# Fitting a minibinder to the strand and helix of a GP-PDE domain

The target is a GP-PDE domain-containing protein from an Actinomycetes bacterium, and the sequence used may be just one domain of it.

Target sequence: MLDWRAPVLENARKASELGLQAIHPHFLTVDQAVMDQAHAWGLAVNVWTVNKAEDINSMLDMGADTIITDDPALGLQELAKRS

The starting design, a 94-residue minibinder: DRLLKAELSLPRRDERGRPEVKVAIQVDRPDASEERVERAVRGFAEELAELVRRRGLALRVVFELRPRAASPRVRRRFERLARELQREIDAELQ

Predicted complex (target, then binder):
């Protein structure tokens, strides 16, 4: 059975072994398990490109460290609602 | 025709305990003139200032410009612009 998480997790493991500080996965490849594992390896998770409010909030709920977006005003608006 | 891309780092706390979001702006078009870039950045900053004013955001916005491949002259110009924009945004939080 194909585990679609495996490429993202393998890249995260390699990043950690290389001493990198963050991974930059496409937001659709990240779920809570990927997020938790990356954080356990000491990596920040910076997701791209998140342009819809529902997707921004989903990534924030999972614990994303940085949201990369084409609509920063929308992103700030969503972040402010959660503060 | 996206000239700018933004990185929004999640809320941290400033020295007063207020939530703080860093907005790092990259120029995403290497062929854009400095005048066009400056105009876009100022328009964006006015949009943020209006959002802060209208919505009363309960967080501090820290603004950063990241020119990719820039001479020392261009870097200084963007650094000055970033300071101007930060002052404008901070004024809206008062």

The target's site comprises a strand, T66 to T69, flanked by the acidic D65 and D70, and a largely nonpolar helix that runs from P72 through A80. The binder pairs its first strand with the target's and sets side chains against the helix.

All structures and effects described here are a model's predictions, plausible but untested by experiment. Each design is made from the best one so far, the incumbent, and compared with it.

## The paired strands and their surroundings

The first design changes K to T at position 5. The binder's K5 lies against the target's I68 and forms a salt bridge with D70. The mutation is predicted to weaken binding. T5 only grazes I68, T69 and D70, probably because it lacks both lysine's reach and its charge.

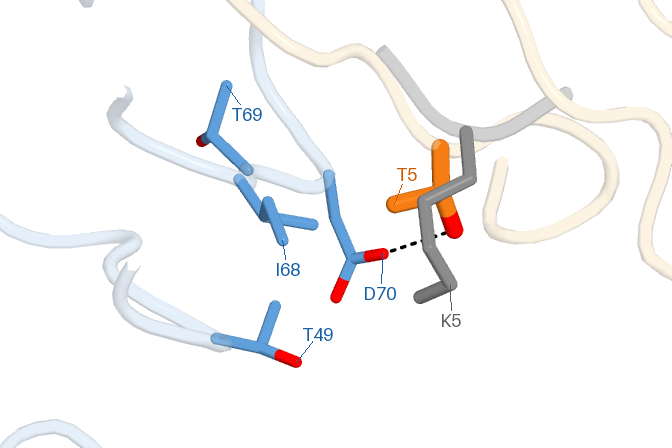
K to T at position 5 near the target's I68, T69 and D70, with the old side chain gray, the new one orange and target residues blue. In every panel, a dashed line is a polar contact in that particular model; the discussion ignores those that don't recur across predictions.

Next come A to D at position 6 and L to M at position 8. These strand residues make backbone hydrogen bonds to the target's T69 and I67, respectively. Both touch P72, and L8 also reaches T69, G75, L76 and L79. By the model, this design is far less likely to bind, and it has no reliable placement. Burying aspartate beside P72 could be costly, though methionine may share the blame.

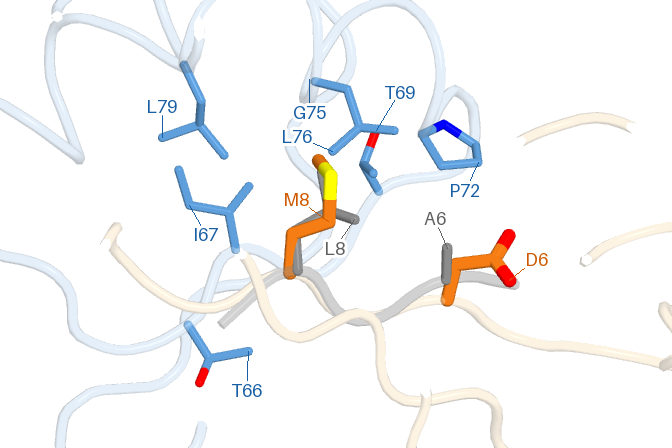
A to D at position 6 and L to M at position 8, with the target's I67, T69, P72 and L76.

Another design takes R to E at position 2, a loop residue resting on the target's D70. Predicted affinity decreases. E2 makes no lasting contact, although the binder's E7 now meets T66. A negative charge is probably unwelcome near D70.

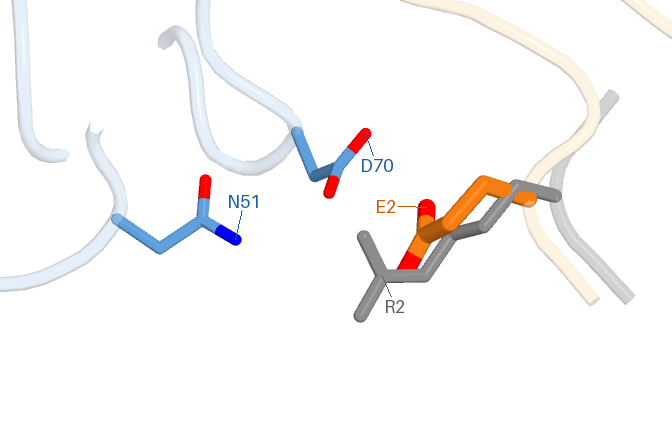
R to E at position 2, with the target's N51 and D70.

S to N at position 9 is paired with V to Y at position 23. In the binder's sheet, S9 hydrogen-bonds to the target's T66 and V23 touches L76. The modelled interface deteriorates sharply, leaving no dependable pose. Tyrosine may be too bulky for valine's space, but its effect cannot be separated from asparagine's.

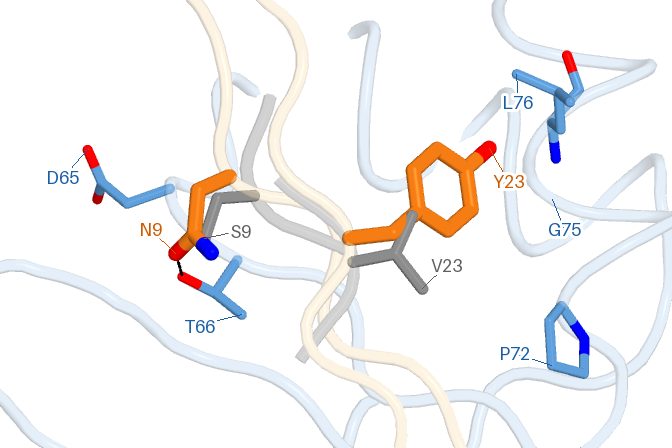
S to N at position 9 and V to Y at position 23, with the target's D65, T66 and L76.

The mutation P to E at position 11 alters a loop residue that leans on the target's L79. Predicted affinity is essentially unchanged, and the incumbent stays. E11 leaves the target and the binder's R2 loses D70, while its S9, L48 and L57 gain packing against T66, P72 and Q77, respectively. The proline's contact appears dispensable.

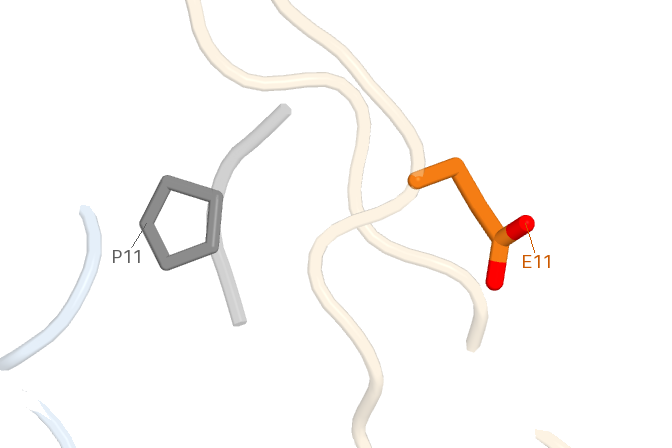
P to E at position 11, with the old binder overlaid on the new pose and no target residue close enough to draw.

K to H at position 5 again replaces the lysine that touches the target's I68 and pairs with D70. This design is predicted to bind more weakly. Like threonine, histidine merely brushes I68, T69 and D70. It is shorter than lysine and mostly uncharged at neutral pH, which again points to the lost salt bridge.

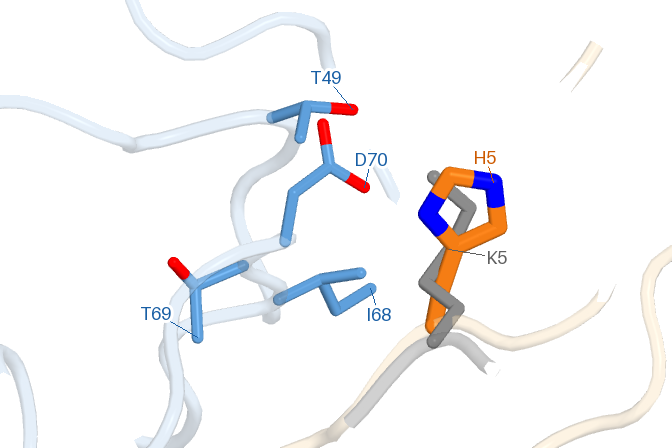
K to H at position 5, with the target's T49, I68, T69 and D70.

L to R at position 8 comes with L to R at position 10. The binder's L8 nestles between the target's strand and helix, and L10 makes a backbone hydrogen bond to D65. Predicted affinity falls steeply, and the model cannot settle on a complex. A charge in L8's nonpolar pocket is a plausible cause, though neither mutation is tried alone.

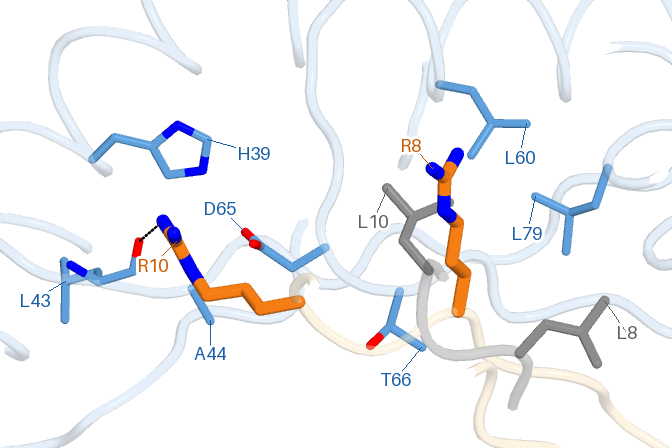
L to R at positions 8 and 10, with the target's L60, D65, T66 and L79.

The next design combines V to R at position 21 with L to I at position 48. V21, in the binder's sheet, touches the target's L76 and L79, while L48, in its first helix, touches A73 and L76. The pair is predicted to weaken binding greatly, and no trustworthy pose emerges. Arginine against two leucines looks like the harsher change, but this design alone cannot show that.

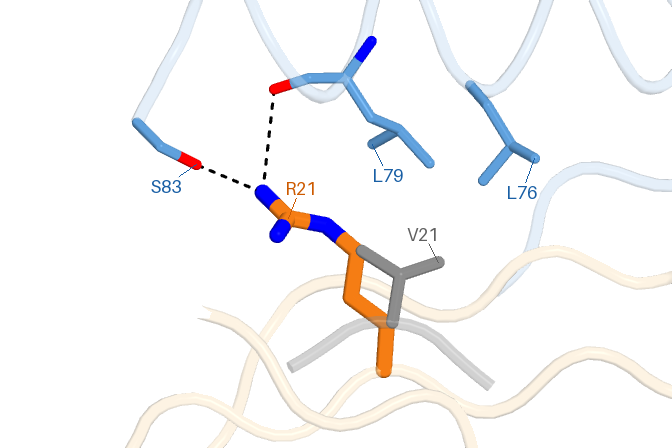
V to R at position 21, with the target's L76, L79 and S83.

## The binder's first helix and strand

L to A at position 51 shortens a helix residue that presses on the target's A73. The modelled interface improves, and this design becomes the incumbent. A51 scarcely reaches A73, but the binder's L48 now meets P72, and its E7 packs against and hydrogen-bonds to T66. Removing bulk may let the partners settle together more comfortably.

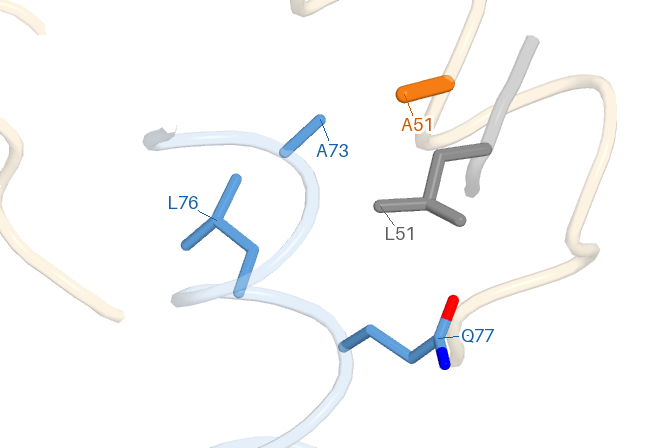
L to A at position 51, with the target's A73, L76 and Q77.

With A51 in place, L to F at position 4 changes a strand residue that has no regular contact with the target. Predicted binding holds about level, so the mutation is not kept. F4 also stays clear of the target, which presumably leaves its ring nothing to contribute.

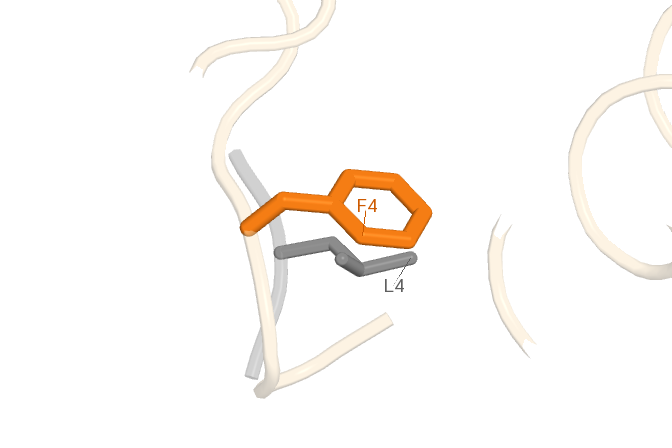
L to F at position 4, with no target residue near enough to draw.

F to H at position 44 swaps the helix residue that sits on the target's P72. The model finds this design much less likely to bind. H44 still touches P72 and the binder's L10 gains a backbone hydrogen bond to D65, but its L57 loses L76 and Q77. A smaller, more polar ring may cover the proline poorly and shift the neighbouring packing.

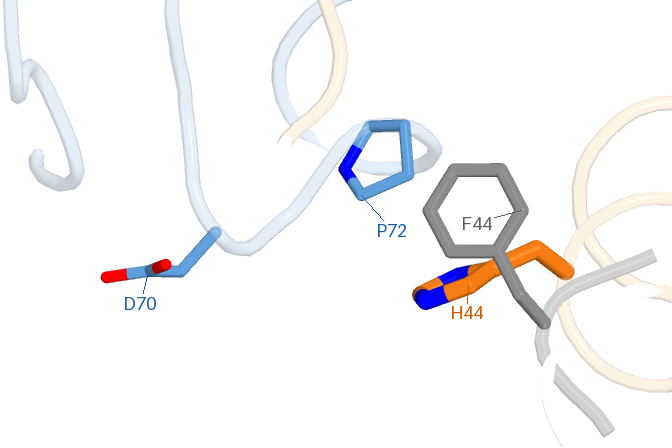
F to H at position 44, with the target's D70 and P72.

K to T at position 5 returns, now with E to S at position 7. The binder's K5 has its salt bridge to D70, while E7 hydrogen-bonds to T66 and lies across T66 and I68. Predicted affinity drops. T5 barely reaches I68 and S7 keeps only I68, although the binder's L10 gains the target's L60. Lysine's loss could account for the drop, so E7's own worth remains uncertain.

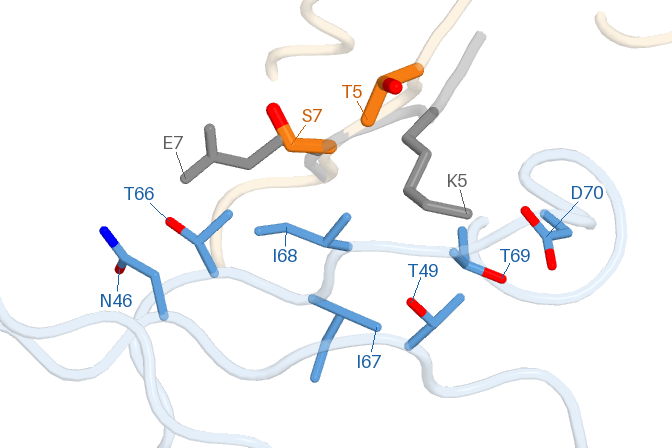
K to T at position 5 and E to S at position 7, with the target's T66, I68 and D70.

P to S at position 11 accompanies L to F at position 48. The binder's P11 touches the target's L79, and L48 spans P72, A73 and L76. The design is predicted to bind far more weakly, with no convincing pose. Since position 11 tolerates glutamate, crowding by phenylalanine is the likelier explanation.

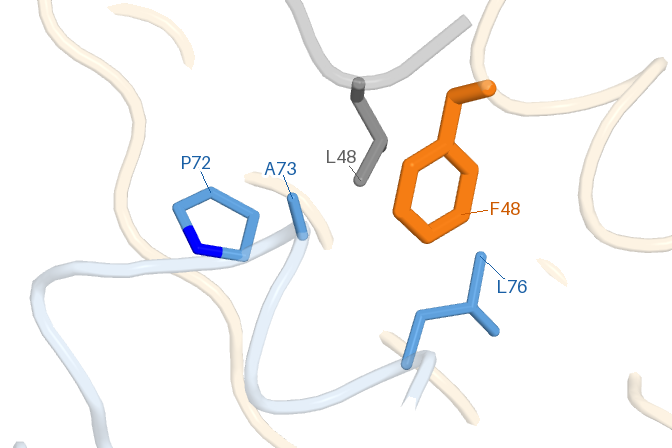
L to F at position 48, with the target's P72, A73 and L76.

## Around the target's helix

R to P at position 2 is tried with P to L at position 19, in the binder's third strand. Neither old residue holds a consistent target contact in the incumbent. Predicted affinity increases, and both mutations are carried forward. P2 stays off the target, L19 reaches its terminal S83, and the binder's L59 loses A80. Leucine may usefully extend the interface, while proline adds no negative charge near D70, but neither can take sole credit.

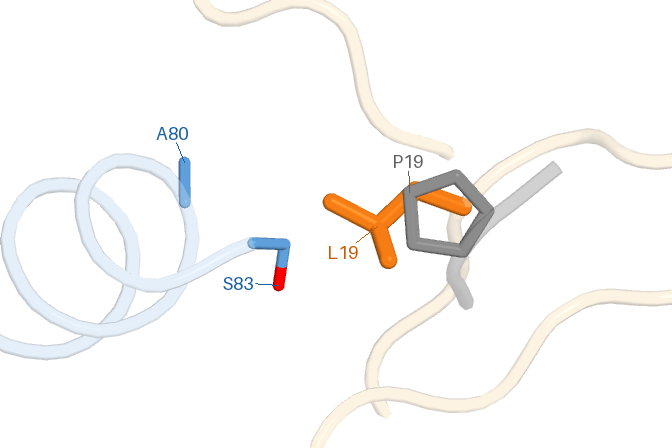
P to L at position 19, with the target's A80 and S83.

L to A at position 57 trims a loop residue lying on the target's L76 and Q77. The modelled interface deteriorates badly. A57 loses its hold, the binder's L8 slips off P72, and its L48 and R55 lose their contacts with A73. The binder's E47 also approaches the like-charged D71. New contacts from P2 to D70 and L10 to D65 do not compensate. Leucine probably anchors this side of the interface.

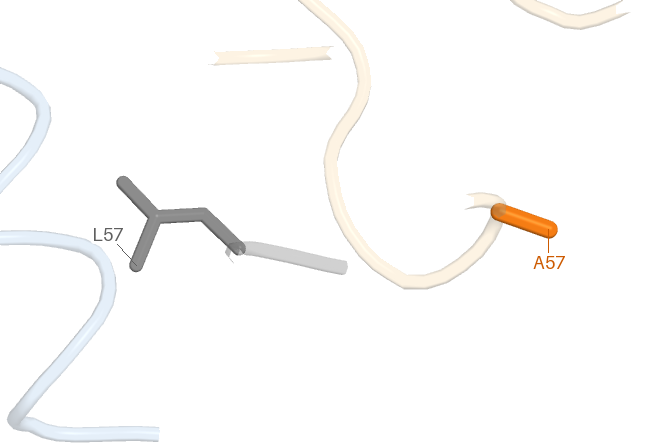
L to A at position 57, with the old binder overlaid on the new pose and no target residue within drawing range.

P to V at position 67 concerns a binder loop with no persistent target contact at that residue. The design is about as likely to bind, by the model, and the incumbent stands. V67 likewise makes no contact, which may explain the indifference, and the binder's K5 loses its packing on I68 at no evident cost.

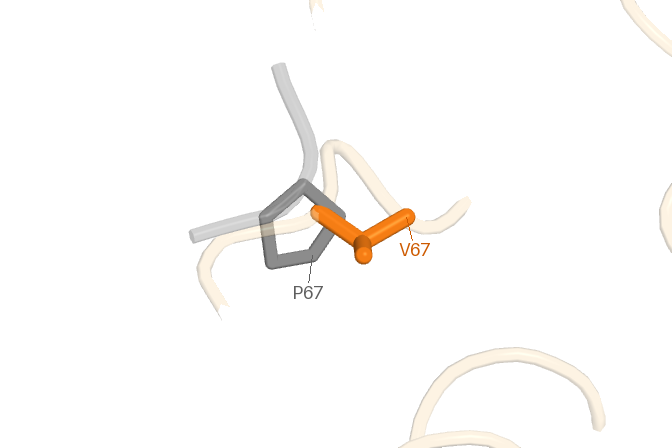
P to V at position 67, with no target residue close enough to show.

L to I at position 48 now appears alone, replacing the leucine that touches the target's P72, A73 and L76. The mutation is predicted to strengthen binding and joins the incumbent. I48 retains only P72, and the binder's R55 loses a hydrogen bond to A73's backbone. However, its K5 gains T49, L8 gains L76 and L59 regains A80. Isoleucine's shape may let these neighbours seat better. This casts further suspicion on arginine at position 21 in the earlier pair, although the background has since changed.

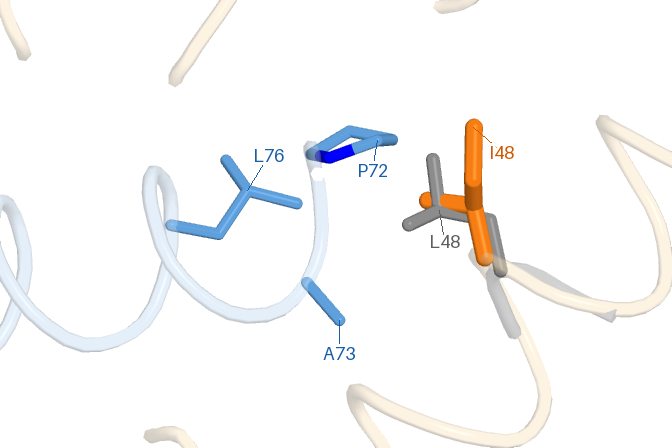
L to I at position 48, with the target's P72, A73 and L76.

V to I at position 52 is combined with V to I at position 61. The binder's helix residue V52 skims the target's L76, while V61, in its fourth strand, makes no stable contact. Predicted affinity decreases sharply. The binder's I61 and I48 now meet L76, but I52 does not, K5 loses T49 and R55 loses A73. Its L10 gains a backbone hydrogen bond to D65, and E47 nears the target's acidic D71. Added bulk from either mutation may unseat the binder.

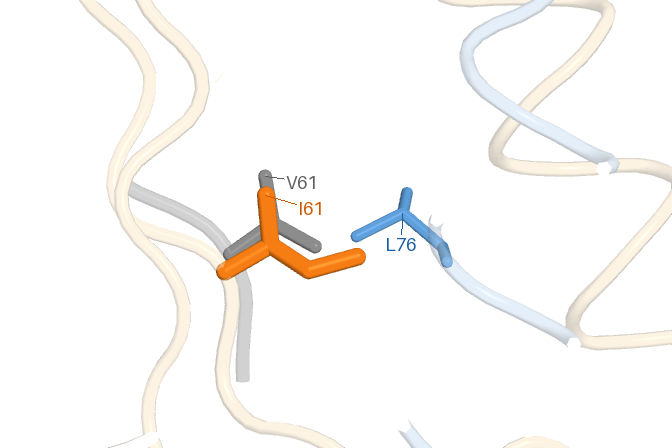
V to I at position 61, with the target's L76.

## What the target wants from a binder

The best design carries R to P at position 2, P to L at position 19, L to I at position 48 and L to A at position 51. It is predicted to bind far more tightly than the starting design, and its interface is modelled with confidence.

Its sequence: DPLLKAELSLPRRDERGRLEVKVAIQVDRPDASEERVERAVRGFAEEIAEAVRRRGLALRVVFELRPRAASPRVRRRFERLARELQREIDAELQ

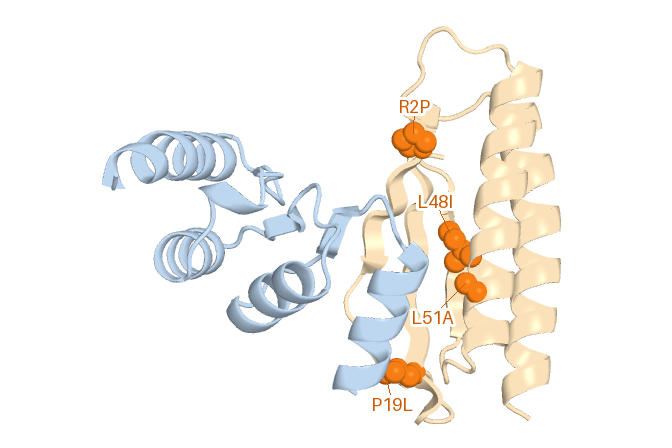
The whole final complex, with the target pale blue, the binder pale orange and side chains that differ from the start as orange spheres.

Along the target's strand, the predictions favor backbone pairing through the binder's A6 and L8, with a long, positive K5 to meet D70. The binder's E7 adds a hydrogen bond to T66.

Against the target's helix, they favor closely fitted nonpolar side chains: F44 and I48 on P72, and L8, V21, V23, L57 and L59 around L76, L79 and A80. At the rim, the binder's R55 hydrogen-bonds to Q77 and L19 reaches S83. Size matters in both directions, since position 51 does better with alanine while position 57 needs more bulk.

The predictions discourage negative charge near the target's D70, a short or neutral residue at binder position 5, and a polar ring at 44. Less certainly, because those mutations come in pairs, they also discourage charges at binder positions 6, 8 and 21, aromatic rings at 23 and 48, and enlarging 52 and 61 together.